# Shaping an antibody around a tyrosine on an I78 peptidase inhibitor

A tyrosine sits on one helix of a peptidase inhibitor I78 family protein, with a valine, a glutamate and a leucine nearby. That patch, together with a neighboring helix and a few loop residues, was the site for an antibody Fv. All structures and outcomes here came from computation, and none should be taken as an experimental result.

The target, which may be one domain of the full protein: MTNKEILLALQHLIGTRYVPTVKAYITELTGRTRVVGPLDASDRMLDPNRIRIAADDADLITAFSFA

The starting antibody: VH: QVQLVQSGAEVKKPGSSVKVSCKASGGIFSKYTISWVRQAPGQGLEWMGGIIPIIDTANYAQKFQGRVTITADESTSTAYMELSSLRSEDTAVYYCARALPRGLGNYFDYWGRGTLVTVSS VL: DIQMTQSPSTLSASVGDRVTITCRASEGISNRVAWYQQKPGKAPKLLIYKASTLQSGVPSRFSGSRSGTEFTLTISSLQPDDFATYYCQQTLTPYATFGGGTKVEIK

The predicted pose of the binder on its target:
């Protein structure tokens, strides 16, 4: 799956509450093993295959990115 | 064996609500998605919504947003679909269907037999 | 919003014919397509997933293929049991989008 196809596959999560099981669910859907939650520590190295989850102050998922 | 057993046929008046149940047996209920797909007489398949128990999230087709509520009770392995403000065009067979667990995509390997809901005055 | 355009809507065929049904996705969806068979009064039955993988118990005369965003279900030699309606579905997202269906009728 391309990063564009992954964004489509994850669109149903936008506006839903982040829970830690979301990372495992994303891995199941996409096959990507490196998934970083909104509160997770991560290195600053560029990784175009790593999925980053952004959430707002209410823990609602706002976006996904690749880095 | 995986089975999806749906509640029986219903006859409803316009403006009322219907709640259809779908009991799953076999497999681990929380590892798969349950969706609801309807089919009006002589028409194609129409996805209404689904529930993803592992992340406690329900998603709905825009056409049904505000009229449909999909829930699950993990202790009884039962999903429910409630459709409100019924109209005659809601007359259809309502199917529940299971998406395969783990990384296989969002295709439906098991279907219930369907529940006929008839809306007439 | 991923649309699945299925053609033809109706197809007349004889036993032994090679039958081809096509679906086109409105955008790139990888190989994430399923095909279903439905007979009157019955629930749909999964035939193919991931564009070309046969579900267990499905006869080998059924096959699926992909070219870009165009997906094809083929029945190599139609049997009496194959007169039914066929649906494609995009499986990339949980918002299941079905094609309009193809009714395969006896000629």
């Amino acid at each position: 799956m391309t990063n564009k196809e992954i964004l489509l596959a994850l669109q149903h999560l936008i506006g839903t509450r982040y829970v830690p099981t979301v990372k495992a669910y994303i891995t199941e859907l996409t096959g990507r093993t490196r998934v970083v939650g909104p509160l997770d520590a991560s290195d600053r190295m560029l990784d175009p295959n790593r999925i980053r989850i952004a959430a707002d102050d209410a823990d609602l998922i706002t976006a996904f990115s690749f880095a | 064996q995986v089975q999806l057993v749906q509640s029986g046929a219903e006859v409803k008046k316009p403006g009322s609500s219907v709640k259809v149940s779908c009991k799953a047996s076999g497999g681990i209920f929380s590892k798969y998605t349950i969706s609801w797909v309807r089919q009006a007489p002589g028409q194609g398949l129409e996805w209404m919504g689904g529930i993803i128990p592992i992340i406690d999230t329900a998603n709905y087709a825009q056409k049904f947003q505000g009229r449909v509520t999909i829930t699950a009770d993990e202790s009884t392995s039962t999903a429910y679909m409630e459709l409100s403000s019924l109209r005659s065009e809601d007359t259809a067979v309502y199917y529940c269907a299971r998406a395969l667990p783990r990384g296989l995509g969002n295709y439906f390997d098991y279907w219930g037999r369907g529940t006929l809901v008839t809306v007439s005055s | 919003d991923i649309q699945m355009t299925q053609s033809p809507s109706t197809l007349s065929a004889s036993v032994g014919d090679r039958v081809t049904i096509t679906c086109r996705a409105s955008e790139g969806i990888s190989n994430r397509v399923a095909w279903y068979q439905q007979k009157p009064g019955k629930a749909p039955k999964l035939l193919i997933y991931k564009a070309s993988t046969l579900q267990s118990g499905v006869p080998s005369r059924f096959s699926g293929s992909r070219s870009g965003t165009e997906f094809t279900l083929t029945i190599s030699s139609l049997q009496p049991d194959d007169f039914a309606t066929y649906y494609c579905q995009q499986t990339l997202t949980p918002y299941a989008t079905f094609g309009g269906g193809t009714k395969v009728e006896i000629k």

HC and LC mark the antibody's heavy and light chains, each numbered sequentially rather than by an antibody scheme. Residues without either label belong to the target.

In the starting model, CDR-H2 covered T21, V22 and Y25, while CDR-H3 reached E28 and L29, with HC R102 forming a salt bridge to E28. The light chain met M1, E5, L8, A9 and H12. Each mutant was compared with the parent sequence, meaning the best design up to that point.

## 1. HC Y107→H and LC P94→I

Together, HC Y107→H and LC P94→I were predicted to be helpful, and the mutant became the parent sequence. In CDR-L3, LC I94 lay against H12, as the proline had. HC 107, in CDR-H3, made no lasting target contact as either residue. Isoleucine may offer the histidine ring a better nonpolar surface, but neither replacement was tested alone.

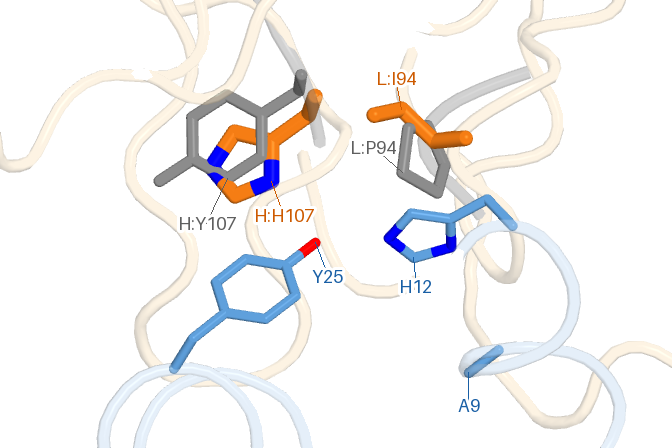
LC P94→I and HC Y107→H with A9, H12 and Y25, showing old side chains in gray, new ones in orange and target residues in blue. The close-ups each come from a single predicted structure, whose polar contacts are dashed; some don't hold up in repeat predictions, and the text doesn't count them.

## 2. HC L104→R and HC G105→S

The CDR-H3 pair HC L104→R and HC G105→S was computed to be favorable, and both were carried forward. The leucine had contacted M1 and L29, sharing a backbone hydrogen bond with the latter. The arginine instead lay along L29, T30 and G31, where the helix ends. Its long stem and polar tip may suit that edge. HC S105 lost the glycine's faint touch on L29, and this mutant alone could not divide the credit.

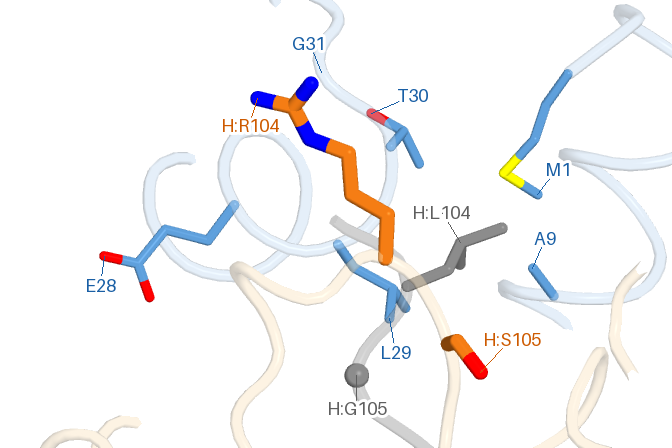
HC L104→R and HC G105→S near M1, L29, T30 and G31.

## 3. HC R102→I

HC R102→I was predicted to be harmful, so the parent sequence stood. By now this CDR-H3 arginine only grazed E28, and isoleucine made no consistent contact. Opposite charges attract even without close packing, so the loss of a positive charge near the glutamate is a plausible explanation.

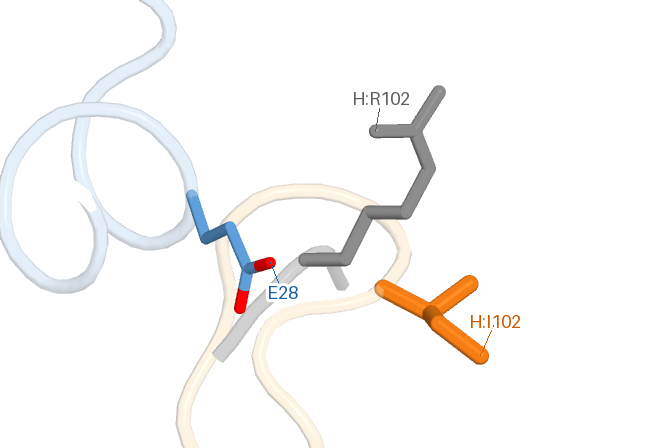
HC R102→I beside E28.

## 4. HC I55→V

Shortening a CDR-H2 side chain with HC I55→V was predicted to be harmless, though with no gain it was not kept. Isoleucine had touched T21, V22 and Y25. Valine held on to the latter two, and neighboring HC I54 picked up Y25. The patch apparently tolerated one carbon fewer in a side chain that stayed branched and nonpolar.

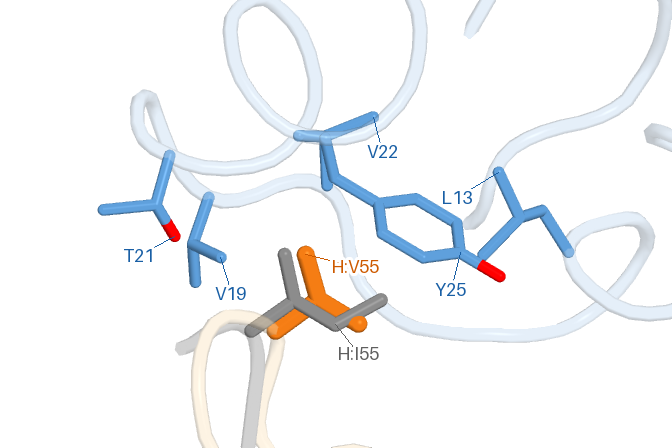
HC I55→V among T21, V22 and Y25.

## 5. HC P53→I

HC P53→I was computed to be favorable and entered the parent sequence. Neither residue had a stable contact with the target, so contacts did not explain the gain. The position lies between HC I52 and HC I54, and removing proline's backbone constraint may have helped CDR-H2 settle.

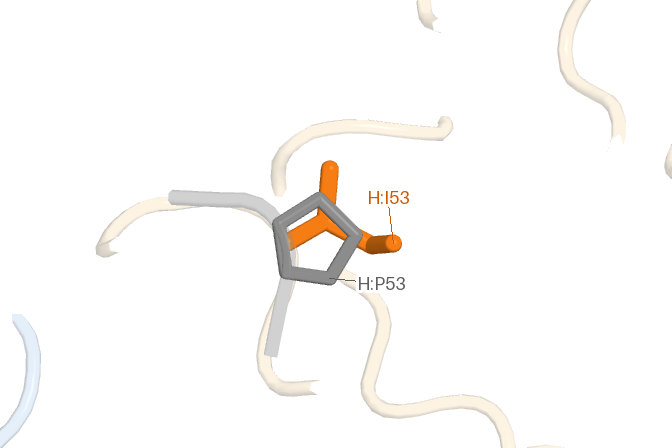
HC P53→I, with no target residue close enough to be drawn.

## 6. HC R102→I in the updated parent sequence

On this background, HC R102→I was again computed to be unfavorable and was set aside. The isoleucine now rested on E28, which the arginine had only brushed. HC P101 also reached E28, and the LC S30 backbone gained a hydrogen bond to E5. These additions did not rescue the mutant, consistent with charge mattering more than packing beside the glutamate.

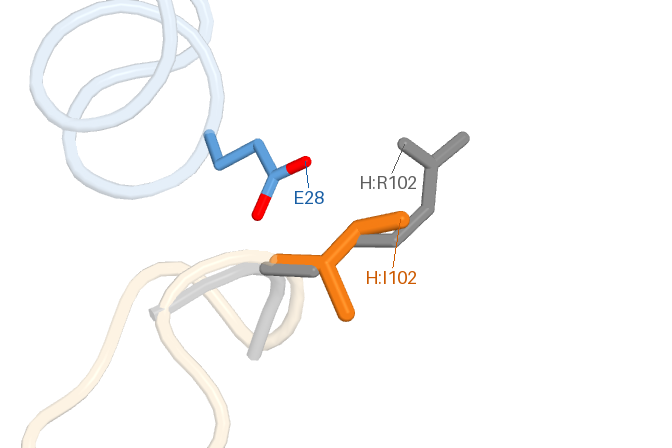
HC R102→I with E28.

## 7. HC R102→I and HC N106→F

Combining HC R102→I with HC N106→F was predicted to be very harmful, and neither was retained. Position HC 102 stayed at the fringe of E28. Further along CDR-H3, phenylalanine bridged H12 and L29, whereas asparagine had just skimmed L29. The lost charge probably contributed, but the contacts did not show why the penalty was larger than for HC R102→I alone.

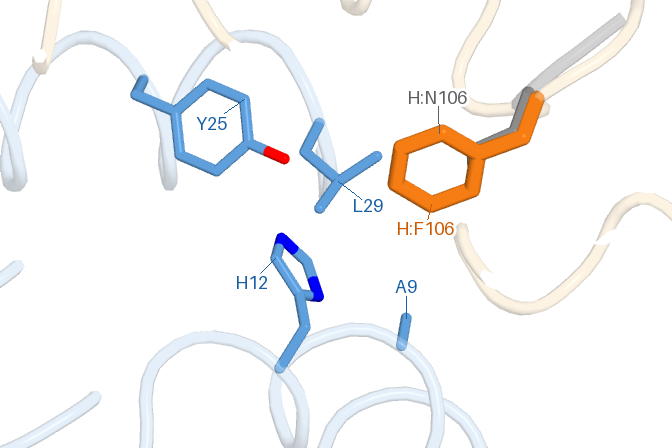
HC N106→F with A9, H12, Y25 and L29.

## 8. HC I55→R

For HC I55→R the computed outcome was strongly unfavorable, leaving the parent sequence unchanged. Isoleucine had nestled among V19, T21, V22 and Y25. The arginine mutant could not be placed reliably on the target, so its contacts were unknown. Since valine was tolerated, the likely problem was a long, charged side chain in a largely nonpolar patch.

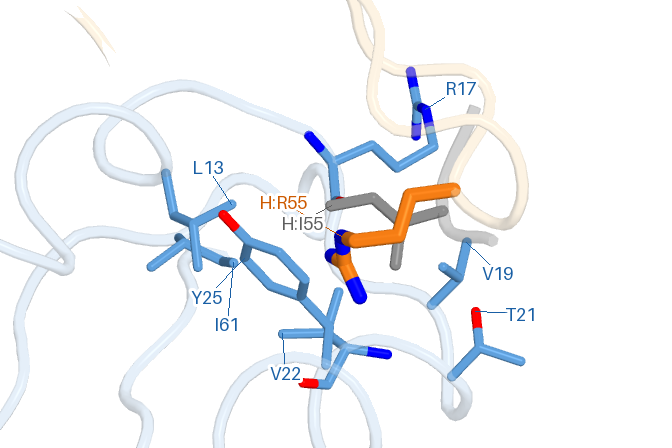
HC I55→R, laid onto the earlier design's pose, near V19, T21, V22 and Y25.

## 9. HC G103→Y and LC R32→Y

Two tyrosines, HC G103→Y and LC R32→Y, were predicted to be harmless together, but did not displace the parent sequence. In CDR-H3, HC 103 had no persistent contact before or after. In CDR-L1, the tyrosine took over the arginine's contact with M1. Either an aromatic ring or an arginine stem can lie against methionine, which may explain the even trade.

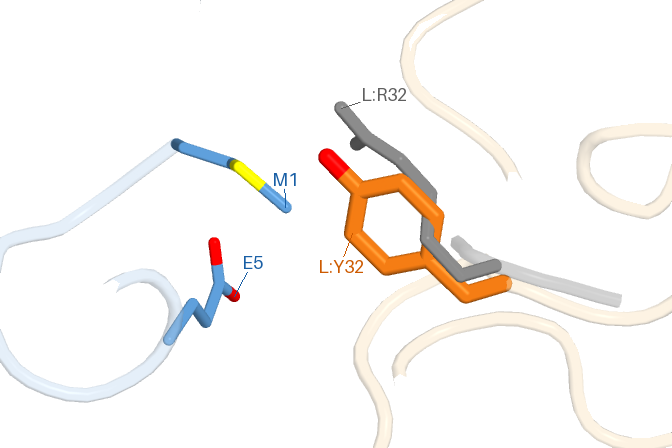
LC R32→Y with M1 and E5.

## 10. HC R102→I and LC R32→Y

Pairing HC R102→I with LC R32→Y was computed to be highly unfavorable, and the mutant was dropped. LC Y32 kept the M1 contact, and HC 102 remained marginal at E28. HC P101 gained contact with E28, and HC R104 formed a hydrogen bond to the T30 backbone. Contacts therefore did not account for the decline. Removing two positive charges from a binder facing E5 and E28 might have done so.

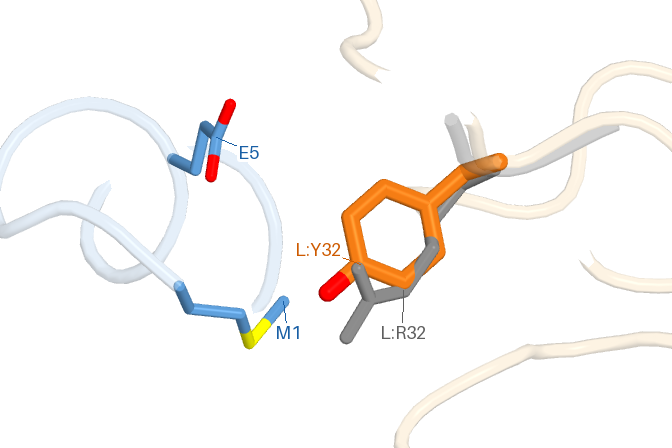
LC R32→Y beside M1 and E5.

## 11. HC S30→R and HC N106→F

HC S30→R with HC N106→F was computed to be about neutral and was not adopted. HC 30, in CDR-H1, had no regular target contact as serine or arginine. HC F106 again spanned H12 and L29 in place of asparagine's light touch on L29. Either the added packing was worth little or the two replacements offset each other.

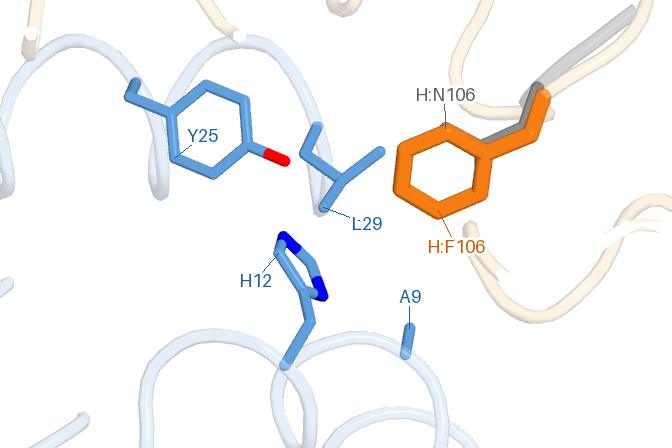
HC N106→F near H12, Y25 and L29.

## 12. LC R32→Q

LC R32→Q was predicted to be harmless, and the parent sequence kept its arginine. Glutamine gave up the M1 contact, while HC R104 lost L29 and HC P101 gained E28. This suggested that neither touching M1 nor carrying a charge at LC 32 was essential when the other side chains were retained.

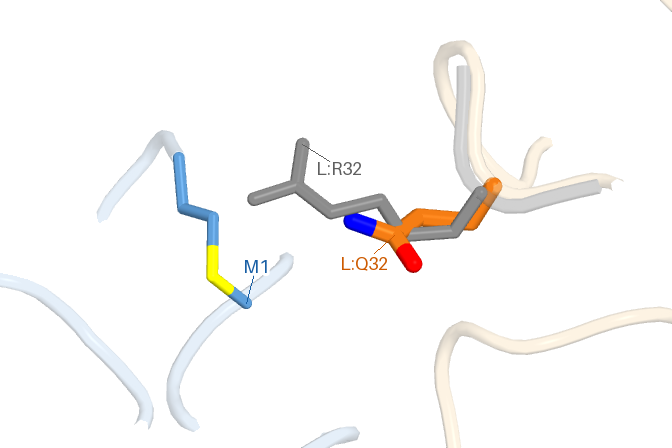
LC R32→Q with M1.

## 13. HC N106→F

By itself, HC N106→F made little predicted difference and was left out. The ring pressed on L29 more fully than asparagine had, although it did not engage H12 this time. Phenylalanine against leucine is a reasonable chemical match, yet the extra contact brought no clear benefit.

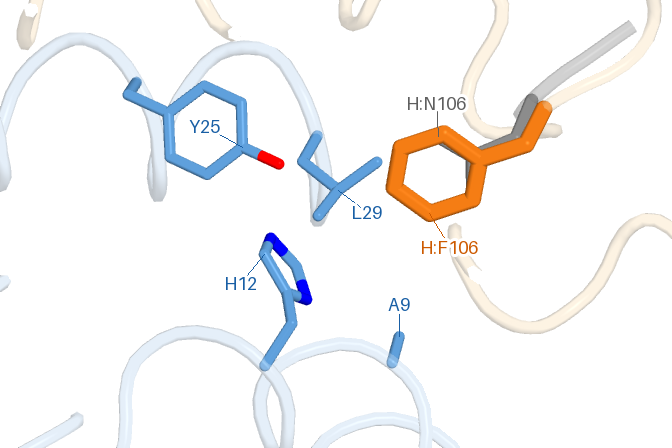
HC N106→F among A9, H12, Y25 and L29.

## 14. HC S30→R

Alone, HC S30→R was predicted to be severely harmful, so the serine stayed. Neither side chain held a target contact, and the mutant even gained HC P101 packing on E28 and a hydrogen bond from the LC S30 backbone to E5. The contacts offered no explanation. Because this replacement was tolerated alongside HC N106→F, itself neutral, the predicted effects did not simply add.

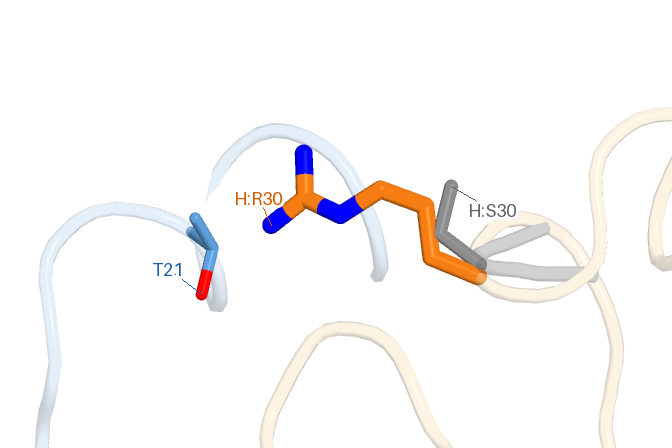
HC S30→R with T21.

## 15. HC R104→L

Restoring the original leucine with HC R104→L was computed to be unfavorable, and the arginine remained. It had contacted L29 and G31, whereas leucine reached M1, E5, I6, L29 and T30. The backbones of HC P101, HC G103 and HC L104 all hydrogen-bonded to the L29 backbone, and HC R102 regained its E28 salt bridge.

This richer set of contacts did not explain the poorer outcome. Still, the reversal isolated HC R104 as beneficial in this background, perhaps through its positive charge near an acidic helix end.

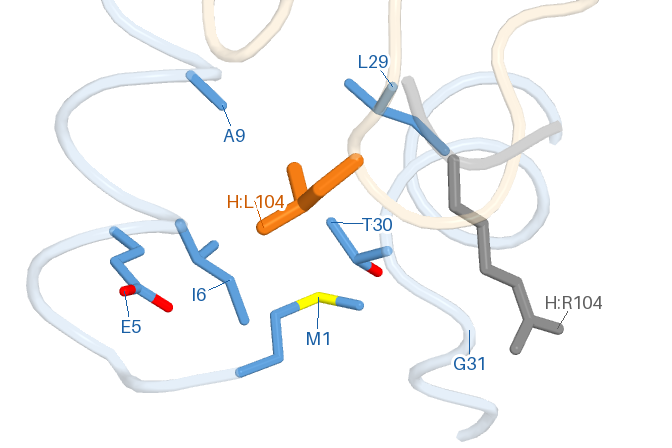
HC R104→L with M1, E5, I6, L29, T30 and G31.

## The best design

Mutant 5 was the best overall. It carried HC P53→I, HC L104→R, HC G105→S, HC Y107→H and LC P94→I. It was predicted to be far better than the start, with a confidently modelled interface.

Its sequence: VH: QVQLVQSGAEVKKPGSSVKVSCKASGGIFSKYTISWVRQAPGQGLEWMGGIIIIIDTANYAQKFQGRVTITADESTSTAYMELSSLRSEDTAVYYCARALPRGRSNHFDYWGRGTLVTVSS VL: DIQMTQSPSTLSASVGDRVTITCRASEGISNRVAWYQQKPGKAPKLLIYKASTLQSGVPSRFSGSRSGTEFTLTISSLQPDDFATYYCQQTLTIYATFGGGTKVEIK

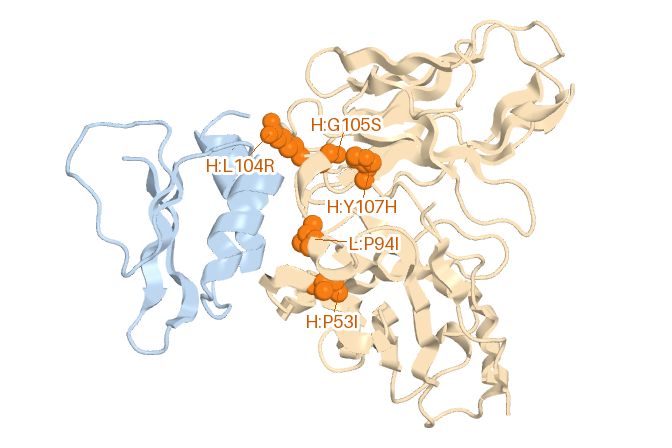
The final complex, with the target in pale blue, the binder in pale orange and side chains that differ from the start as orange spheres.

## What this target wants

The predictions favor a nonpolar CDR-H2 over V19, T21, V22 and Y25. HC I52, HC I54 and HC I55 carried that surface, with isoleucine or valine acceptable at HC 55 and isoleucine preferred to proline at HC 53. Around H12, the best model used LC I94 and LC Y95 for packing and HC N59 for a hydrogen bond to the target backbone. LC L92 and LC T93 covered L8.

Near E28, L29 and G31, the predictions favor arginine at both HC 102 and HC 104, with HC P101 lying against Y25 and L29. LC 32 and HC 106 appeared more forgiving.

They argue against arginine at HC 55, arginine on its own at HC 30, and trading either CDR-H3 arginine for the aliphatic residues tried. Extra contacts alone were a poor guide to a better predicted design.